The target is a DUF5666 domain-containing protein from a Pseudomonadota bacterium.

Target sequence: MFNRKGALLSLSLLLTAPLAVAHHSTANFDQTKEQTITGVVSYFAFTNPHSYIDLEATADPQSGKAEPYKVFAPGRVLLIRYDWLLPDLKAGDKVTITGAPDRKDPHFMYLKSITFASGKVWQRSQQIPE

Starting antibody Fv, numbered sequentially along each chain: VH: DVQLQESGPSLVKPSQTLSLTCSVTGDSVTSNSWSWIRKFPGNRLEYMGYVSQSGSAYYNPSLKSRISITRDTSKNQYYLDLNSVTTEDTATYYCANYNGYYWGQGTLVTVSA VL: DIVLTQSPATLSVTPGNSVSLSCRASQSIDIFLHWYQQKSHESPRLLIKAADLRMSGIPSRFSGSGSGTDFTLSINSVETEDFGMYFCQQLYSEPWTFGGGTKLEIK

Here is the predicted structure of the unmutated complex.
């Protein structure tokens, strides 16, 4: 479906802002790279067309200094349909996130996987469009 | 394709420990979260718990300290131990992945003196 | 614990007719609801995930709808292989509880 959505998105690009935004926002992230951060959630937006997680986290366990990160994710419907089973991710939850860094600022990331405090992992399916 | 198969005793005496094994093929036991679910006489289903991808476990509070769910990565298996069983633990026991995509055939365990 | 109440407990239907099965949650569960079928002597089979997403290989006569607290599984033109038990399960909050089931039987 998403292999053909490139064509559908192209056909609808001038008519639908959500398709254009989804297509361009994922292009800002270097999907060939991964970085892993560990920290404490400050806010979770569980919304369409995109979700995001704000957290105070570190990529360097040696430093121990937390910095603000924003991690973008697929929208609520896609998250649920691809087995996001912890809808109550909330401020104070400790998580480990792996994701693709933004090409300009690695404090912005696109979610590939998250490990919750429970030890459960959600991993982005390759079937979810980038 | 992922396949799950329960094994263990079909009869357990009260006060003993019920121990079951789930053998997983077609996926690594570390690549999913794996659960135990039971169906009582009368068609009531109970989610018992799971072992997560990291090896941590979740247990239904109704089972509290009686339950343990563990795994063995070298055998590609995970296990249920349910302590101090009573006749009320008589049920068909299923292994399944945590979100219900794959289920074993189920094994009936009867708790009787 | 979130309670799921399924109704009716038993639904008798002549093959070819359509039916709707209800699942009501004691609090909002968003769309975190799965529907399972369990025929005699079989394991549960996941039919619908996330309230309305039909699993691959499930006939199109099965459909799900609802959000929040009120959910429906619809079966258009029931076939003889459809008789058995139907369960809903919430995956919103642990423990992930099941409904009490609806038995679909031949009229």
């Amino acid at each position: 479906m998403f292999n053909r959505k490139g064509a559908l998105l192209s056909l609808s690009l001038l008519l639908t802002a959500p398709l254009a935004v989804a297509h361009h926002s994922t292009a800002n992230f270097d999907q060939t790279k991964e970085q892993t951060i560990t920290g404490v959630v400050s806010y979770f937006a569980f919304t369409n067309p995109h979700s995001y997680i704000d957290l105070e986290a570190t990529a360097d366990p040696q430093s121990g200094k937390a910095e603000p990160y924003k991690v973008f994710a697929p929208g609520r419907v896609l998250l649920i349909r691809y087995d996001w089973l912890l809808p109550d991710l909330k401020a104070g939850d400790k998580v480990t996130i792996t994701g693709a860094p933004d090409r300009k600022d690695p404090h912005f990331m696109y979610l590939k996987s998250i490990t919750f405090a429970s030890g459960k992992v959600w991993q982005r399916s390759q079937q979810i469009p980038e | 394709d992922v396949q799950l198969q329960e094994s263990g005793p079909s009869l357990v005496k009260p006060s003993q420990t019920l121990s079951l094994t789930c053998s997983v093929t077609g996926d690594s036991v570390t690549s999913n979260s794996w659960s135990w679910i039971r169906k009582f006489p009368g068609n009531r289903l109970e989610y018992m718990g799971y072992v997560s991808q990291s090896g941590s476990a979740y247990y239904n509070p109704s089972l509290k300290s009686r339950i343990s769910i563990t795994r063995d990565t070298s055998k590609n298996q995970y296990y249920l131990d349910l302590n101090s069983v009573t006749t009320e633990d008589t049920a068909t026991y299923y292994c399944a992945n945590y979100n219900g995509y794959y289920w074993g055939q189920g094994t009936l365990v009867t708790v009787s003196a | 614990d979130i309670v799921l109440t399924q109704s009716p407990a038993t639904l008798s239907v002549t093959p070819g007719n359509s039916v709707s099965l209800s699942c009501r949650a004691s609090q909002s569960i968003d769309i975190f609801l799965h529907w399972y079928q369990q025929k005699s002597h079989e394991s549960p089979r996941l039919l619908i995930k996330a309230a309305d997403l039909r699993m691959s290989g499930i006939p199109s006569r099965f459909s799900g709808s609802g959000s929040g607290t009120d959910f429906t599984l619809s079966i258009n033109s029931v076939e003889t292989e459809d008789f058995g038990m139907y369960f809903c399960q919430q995956l919103y909050s642990e423990p992930w509880t099941f409904g009490g089931g609806t038995k679909l039987e031949i009229k």

None of these binders was made or tested, so every structure and binding effect described here is a prediction.

## Variant 1: Tryptophan, lysine and valine

Changing heavy-chain Gln53 to Trp, heavy-chain Tyr101 to Lys and light-chain Tyr92 to Val gives a variant that ranks far worse than the starting design, our first reference. In that reference, Gln53 in CDR-H2 rests against target Val121, Tyr101 in CDR-H3 hydrogen-bonds to target Asp83, and Tyr92 in CDR-L3 lies against target Pro87. Lysine could in principle pair with the aspartate, but the model cannot place this variant reliably, so its new contacts are unknown.

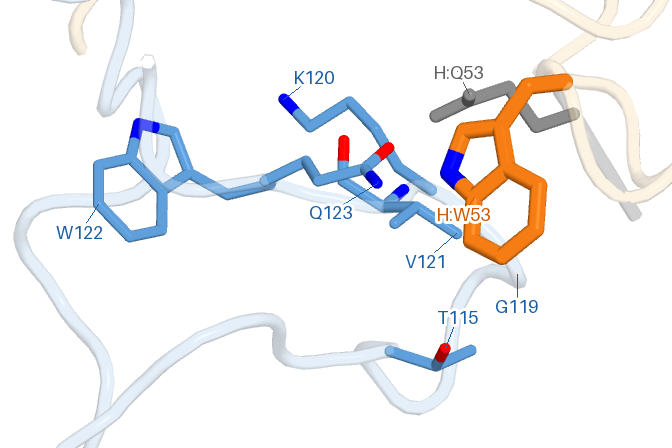
Heavy-chain Gln53 to Trp, overlaid on the reference pose near target Gly119, Lys120 and Val121, with the old side chain gray, the new one orange and target residues blue. Only one of the repeated predictions is pictured each time, with dashes for its possible hydrogen bonds; only those that persist from model to model count as bonds in the text.

## Variant 2: Two tyrosines

Heavy-chain Tyr98 to Phe with light-chain Tyr92 to Ala is predicted to be strongly deleterious. Tyr98, in CDR-H3, normally touches target Leu85. Phenylalanine keeps its ring but drops the hydroxyl, while alanine removes the ring that meets target Pro87. No dependable binding geometry emerges, and either loss could be responsible.

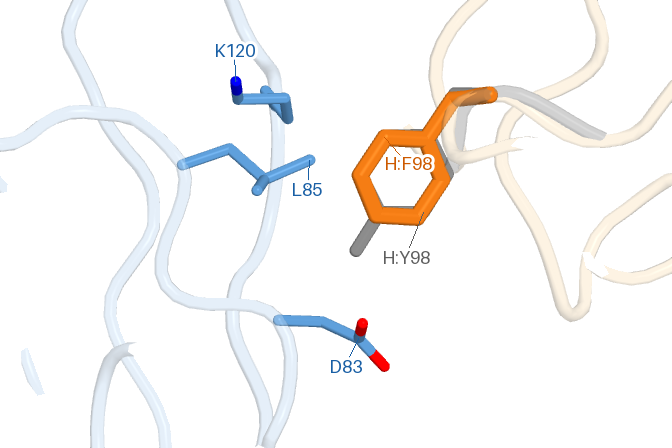
Heavy-chain Tyr98 to Phe, overlaid on the reference pose near target Asp83, Leu85 and Lys120.

## Variant 3: Three polar side chains

With heavy-chain Gln53 to Tyr, heavy-chain Asn99 to Tyr and light-chain Lys49 to Asn, the antibody is much less likely to bind, by the model. In the reference, Asn99 in CDR-H3 hydrogen-bonds to target Asp83, and the framework residue Lys49 to the backbone of target Arg81. The variant's placement is uncertain, but a bulky ring at 99 and a shorter side chain at 49 could both upset these bonds, which depend on precise distances.

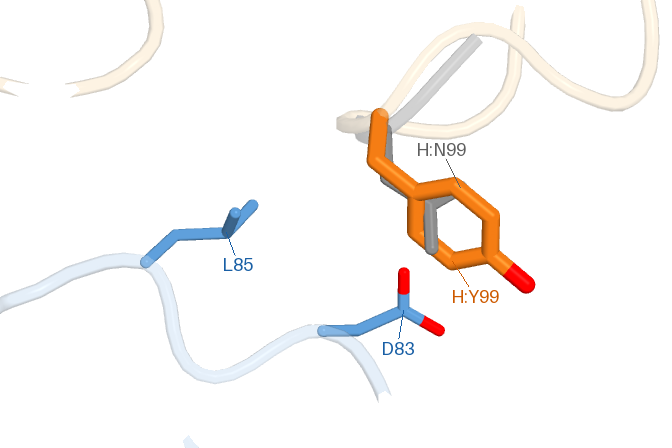
Heavy-chain Asn99 to Tyr, superimposed on the reference pose beside target Asp83 and Leu85.

## Variant 4: Along the target helix

Light-chain Asp30 to Gly and Ala50 to Ser together rank far worse. Asp30, in CDR-L1, forms a salt bridge with target Arg76, which glycine cannot do. Ala50, in CDR-L2, nestles against target Ile80 and Arg81, where serine would put a polar group beside a hydrophobic one. Both costs are plausible, though the model offers no firm arrangement to confirm them.

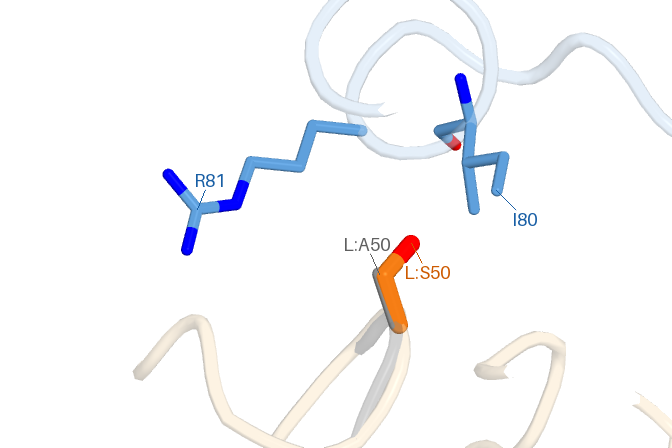
Light-chain Ala50 to Ser, overlaid on the reference pose by target Ile80 and Arg81.

## Variant 5: Larger heavy-chain residues

The model finds heavy-chain Ser54 to Phe plus Asn99 to Arg highly deleterious. Ser54, in CDR-H2, hydrogen-bonds to the backbone of target Gly119, a close approach that phenylalanine may be too large for. Arginine complements the charge of target Asp83 but is much longer than asparagine. With the docking unresolved, there is no evidence that the charges meet.

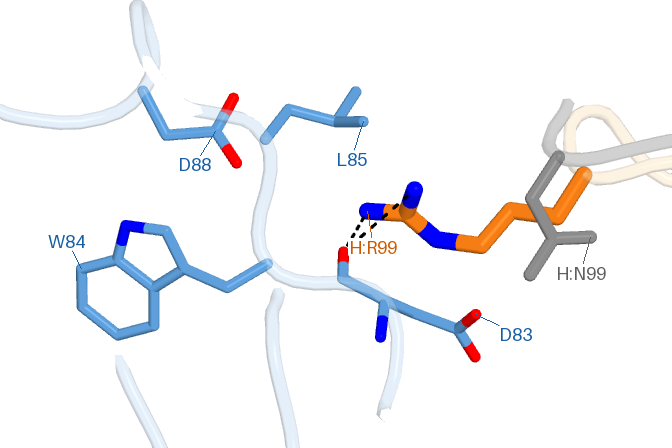
Heavy-chain Asn99 to Arg, shown with target Asp83, Trp84, Leu85 and Asp88.

## Variant 6: Moving the bulk around

Heavy-chain Ser54 to Tyr, heavy-chain Tyr98 to Asn and light-chain Leu53 to Ser produce a variant that ranks worse. It puts another ring where serine meets target Gly119, and shrinks the side chains touching target Leu85 and, from CDR-L2, target Arg81. Less nonpolar surface at those two sites could matter, but the complex is too uncertain to tell.

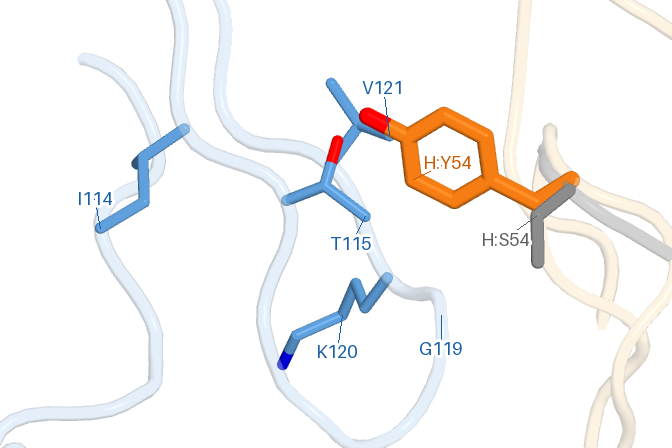
Heavy-chain Ser54 to Tyr, overlaid on the reference pose near target Gly119, Lys120 and Val121.

## Variant 7: Two aspartates and a tryptophan

Combining heavy-chain Tyr98 to Trp with light-chain Lys49 to Asp and Ala50 to Asp makes binding far less likely, by the model. Acidic residues might seem suited to target Arg81. However, Lys49 bonds to that residue's backbone, where aspartate cannot act as a donor, and Ala50 also touches hydrophobic target Ile80. Tryptophan may crowd target Leu85 as well, although no trustworthy structure is available to show it.

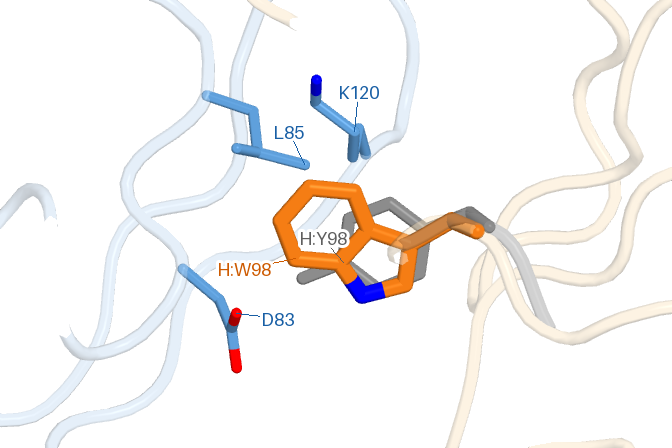
Heavy-chain Tyr98 to Trp, superimposed on the reference pose near target Asp83, Leu85 and Lys120.

## Variant 8: Around target Leu85

Heavy-chain Tyr98 to Gly with light-chain Leu91 to Phe ranks far below the reference. Both original residues touch target Leu85, one from CDR-H3 and the other from CDR-L3. The model does not settle on a complex, which suggests that added bulk on one side fails to make up for a missing ring on the other.

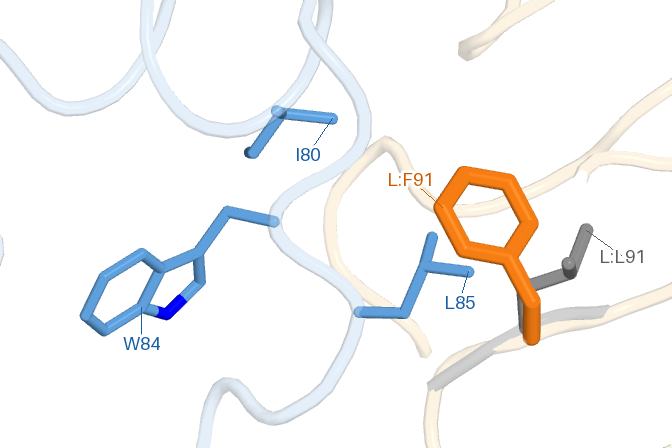
Light-chain Leu91 to Phe, overlaid on the reference pose with target Ile80, Trp84 and Leu85.

## Variant 9: Valine and methionine

Heavy-chain Gln53 to Val and light-chain Leu91 to Met are jointly predicted to be very deleterious. Each offers a hydrophobic side chain to a hydrophobic partner, target Val121 and Leu85 respectively, yet the antibody's position becomes unclear. The original contacts do not explain so large a drop.

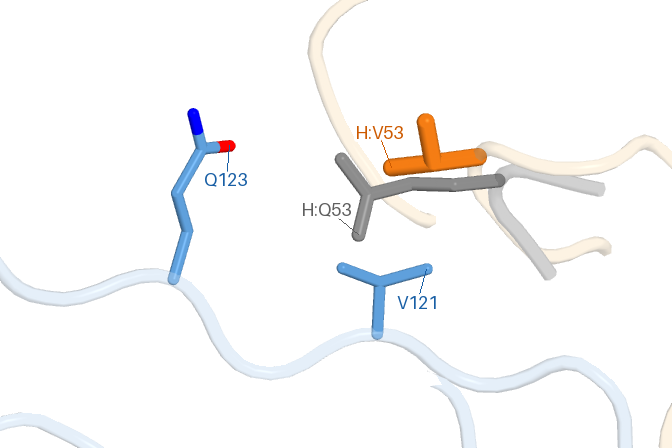
Heavy-chain Gln53 to Val, overlaid on the reference pose near target Val121 and Gln123.

## Variant 10: Two positions in CDR-L3

Changing light-chain Glu94 to Tyr and Trp96 to Gln yields a far worse ranking. In the reference, Glu94 only grazes target Lys120, while Trp96 lies against target Leu85. The variant gives up a negative charge near the lysine and puts a polar amide near the leucine. Either might hurt, but its binding mode remains undetermined.

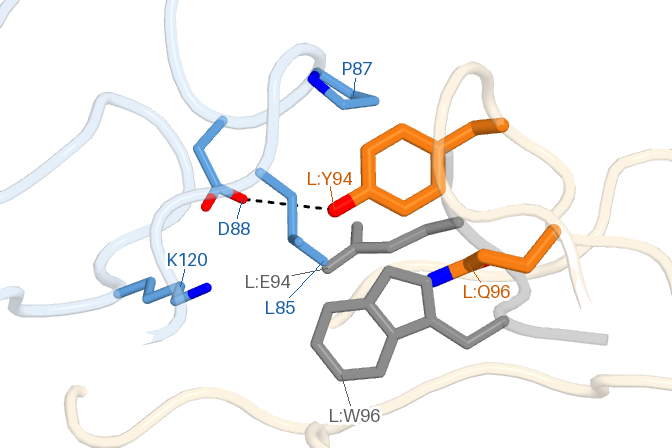
Light-chain Glu94 to Tyr and Trp96 to Gln, shown with target Leu85, Pro87, Asp88 and Lys120.

## Variant 11: Both CDR3 loops

By the model, heavy-chain Tyr98 to Gln with light-chain Leu91 to Pro and Tyr92 to Glu is much less likely to bind. All three original side chains cover target Leu85 or Pro87. Two replacements are polar, and proline constrains the backbone, so the loops may fit this nonpolar patch poorly. Again the model finds no convincing fit.

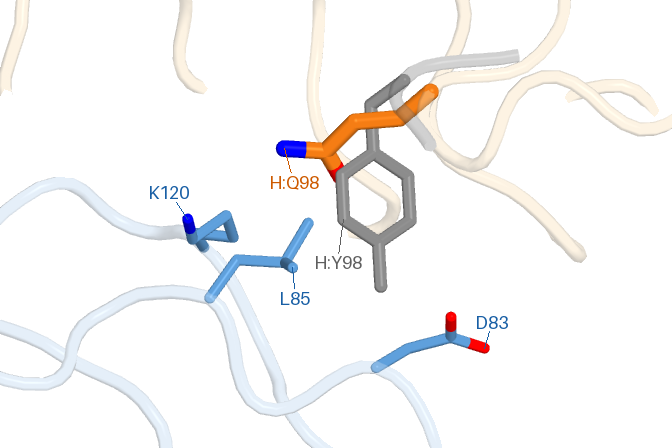
Heavy-chain Tyr98 to Gln, superimposed on the reference pose near target Asp83, Leu85 and Lys120.

## Variant 12: Glutamine and valine

Heavy-chain Asn99 to Gln with light-chain Trp96 to Val ranks far better and becomes the reference. Gln99 now leans against target Asp83 instead of hydrogen-bonding to it, and Val96 has no persistent target contact where tryptophan touched Leu85.

The gains appear elsewhere: heavy-chain Tyr98 hydrogen-bonds to target Lys120, and light-chain Lys49 forms a salt bridge with target Asp83. Removing the large ring while staying nonpolar may let neighboring residues settle, and glutamine is a gentler change at 99 than tyrosine or arginine. Neither substitution can be credited alone.

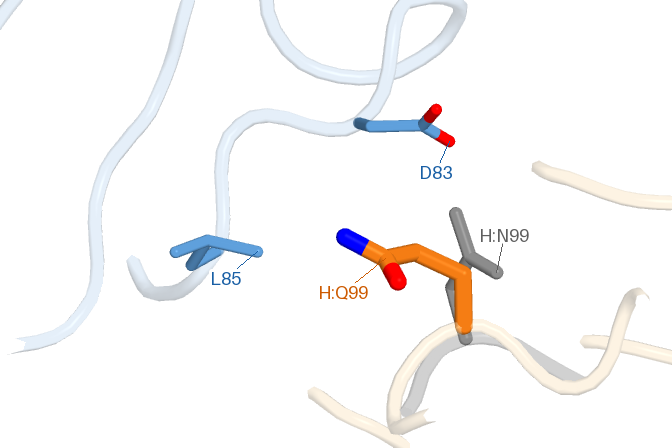
Heavy-chain Asn99 to Gln, shown with target Asp83 and Leu85.

## Variant 13: Three aromatic rings

Heavy-chain Tyr98 to Gly, light-chain Phe32 to Asp and light-chain Tyr92 to Met are predicted to be severely deleterious against the new reference. There, Phe32 in CDR-L1 sits among target Phe46, Ile80, Leu86 and Pro87, an unwelcoming place for a charge. Glycine can supply neither Tyr98's contact with target Leu85 nor its bond to Lys120, and the ring against Pro87 goes too. The model cannot dock the result with any certainty.

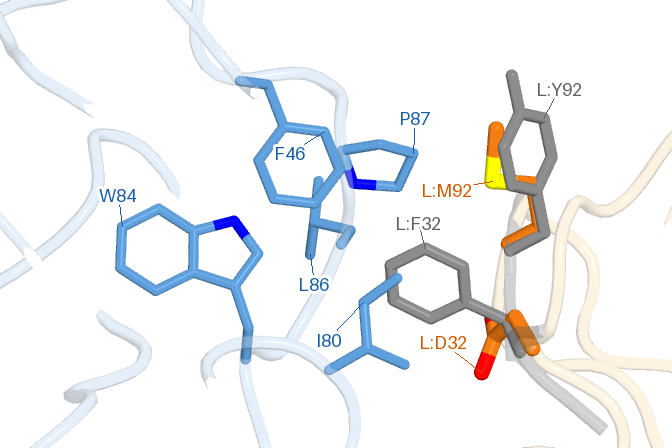
Light-chain Phe32 to Asp and Tyr92 to Met, overlaid on the reference pose near target Phe46, Ile80, Leu86 and Pro87.

## Variant 14: Two small trims

Heavy-chain Tyr50 to Phe and light-chain Ile31 to Val make binding far more likely, by the model, and both carry into the next reference. Phe50, in CDR-H2, lies against target Lys120 as tyrosine did, so the hydroxyl seems dispensable. Val31, in CDR-L1, only brushes target Arg76 and Ile80, where isoleucine sat firmly on Ile80.

Heavy-chain Ser56 gains a hydrogen bond to the backbone of target Ser118. Meanwhile, heavy-chain Tyr98 loses contact with target Leu85, and light-chain Ala50 with target Ile80 and Arg81. These mixed changes do not readily account for the size of the gain.

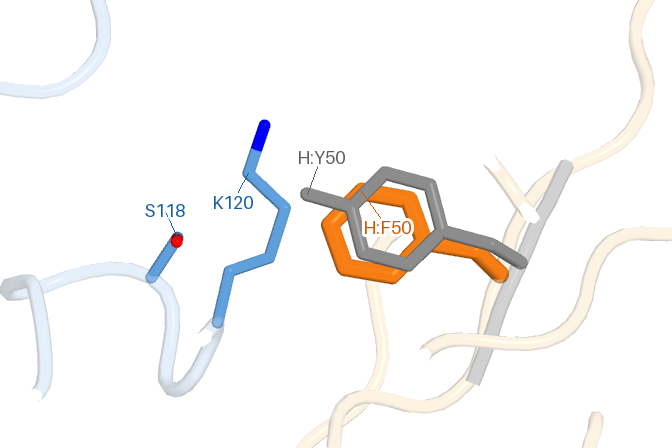
Heavy-chain Tyr50 to Phe, shown with target Ser118 and Lys120.

## Variant 15: All three light-chain loops

Light-chain Val31 to Ile, Leu53 to Phe and Tyr92 to Arg are predicted to be beneficial, and this variant becomes the reference. The restored Ile31 reaches target Val77 and Ile80. Phe53 keeps leucine's contact with target Arg81, offering a flat ring of the kind arginine often favors. Arg92 merely skims target Leu86 and Pro87, so a ring at 92 is evidently not essential.

Heavy-chain Tyr98 now touches target Leu85 and Leu86 and hydrogen-bonds to the Leu85 backbone. A few contacts fade, including that of light-chain Phe32 with target Leu86. The closer fit at the helix and around Tyr98 may outweigh them, though no single substitution is isolated.

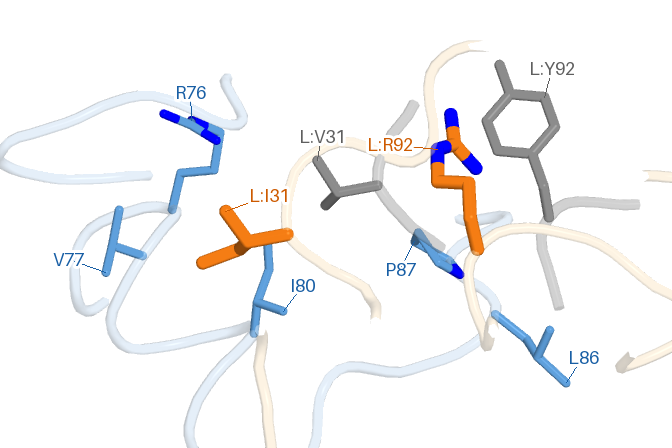
Light-chain Val31 to Ile and Tyr92 to Arg, shown with target Arg76, Val77, Ile80, Leu86 and Pro87.

## Variant 16: Histidine and arginine

With heavy-chain Tyr58 to His and Tyr101 to Arg, the design ranks far worse. His58, in CDR-H2, touches target Ser118 and hydrogen-bonds to its backbone, where tyrosine had no lasting contact. Arg101, however, loses tyrosine's hydrogen bond to target Asp83 and finds no stable partner.

The antibody shifts. Despite some gains, including a salt bridge from light-chain Lys49 to target Asp83, heavy-chain Tyr98 loses its bond to the target Leu85 backbone, and light-chain Ile31 and Phe32 lose target Val77 and Leu85 respectively. Together with variant 1, this suggests that positive charge is no replacement for tyrosine at 101.

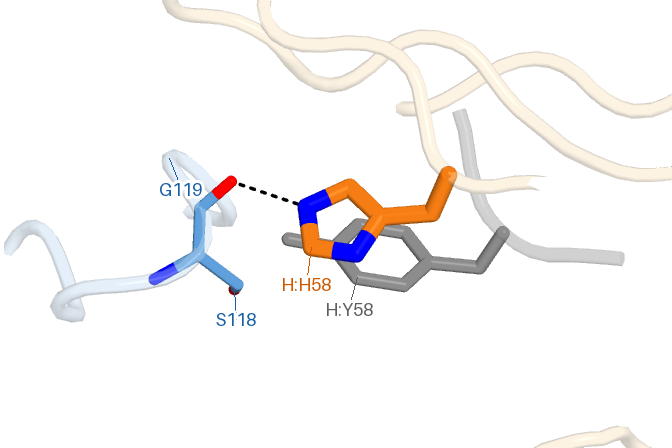
Heavy-chain Tyr58 to His, shown with target Ser118 and Gly119.

## Variant 17: Tyrosine and arginine

The model rates heavy-chain Gln53 to Tyr with Tyr98 to Arg as strongly deleterious. Tyr53 touches target Val121 and Gln123 but lacks glutamine's hydrogen bond to the Val121 backbone. Arg98 makes only glancing contact with target Leu85, Leu86 and Lys120, losing both of tyrosine's hydrogen bonds and bringing a like charge near the lysine.

Light-chain Glu94 gains a salt bridge to target Lys120 and heavy-chain Tyr58 now touches it, while heavy-chain Ser52 and Ser54 lose contact with target Lys120 and Gly119. The new contacts apparently cannot repay the losses.

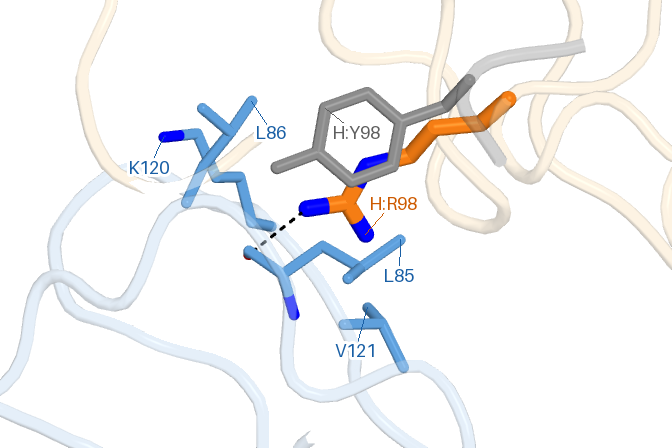
Heavy-chain Tyr98 to Arg, shown with target Leu85, Leu86, Lys120 and Val121.

## What this target wants

Variant 15 is the best design overall, ranking far better than the start with a confidently modelled interface. It carries heavy-chain Tyr50 to Phe and Asn99 to Gln, and light-chain Leu53 to Phe, Tyr92 to Arg and Trp96 to Val.

Final sequence: VH: DVQLQESGPSLVKPSQTLSLTCSVTGDSVTSNSWSWIRKFPGNRLEYMGFVSQSGSAYYNPSLKSRISITRDTSKNQYYLDLNSVTTEDTATYYCANYQGYYWGQGTLVTVSA VL: DIVLTQSPATLSVTPGNSVSLSCRASQSIDIFLHWYQQKSHESPRLLIKAADFRMSGIPSRFSGSGSGTDFTLSINSVETEDFGMYFCQQLRSEPVTFGGGTKLEIK

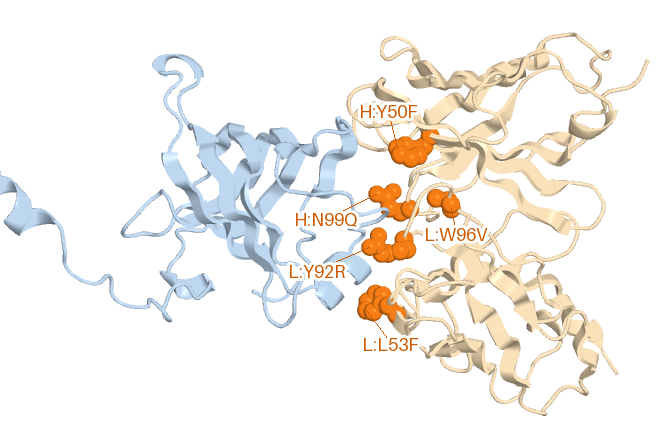
The final complex, with the target pale blue, the binder pale orange and side chains that differ from the start as orange spheres.

At the center, the predictions favor nonpolar cover for the target's Leu85 to Pro87 loop. Light-chain Phe32 and Leu91 supply it, with the compact Val96 now touching target Leu86. Heavy-chain Tyr98 links this loop to target Lys120 using both ring and hydroxyl, and every variant replacing it ranks lower, though always alongside other substitutions.

Along the target helix, the favored light-chain residues are acidic Asp30 and Asp52 for target Arg76 and Arg81, Ile31 and the small Ala50 against target Ile80, and Phe53 and Lys49 at Arg81. Target Asp83 is best served by neutral polar partners, heavy-chain Gln99 and Tyr101. At the target's Gly119 to Val121 strand, the model prefers heavy-chain Phe50, small serines at 52 and 54, and Gln53 for its backbone hydrogen bond.

The predictions disfavor combinations that put rings at heavy-chain 53, 54 or 99, positive charges at heavy-chain 98, 99 or 101, or polar groups in place of light-chain Phe32, Ala50 or Phe53. They favor keeping the central contacts and adjusting the fit around them.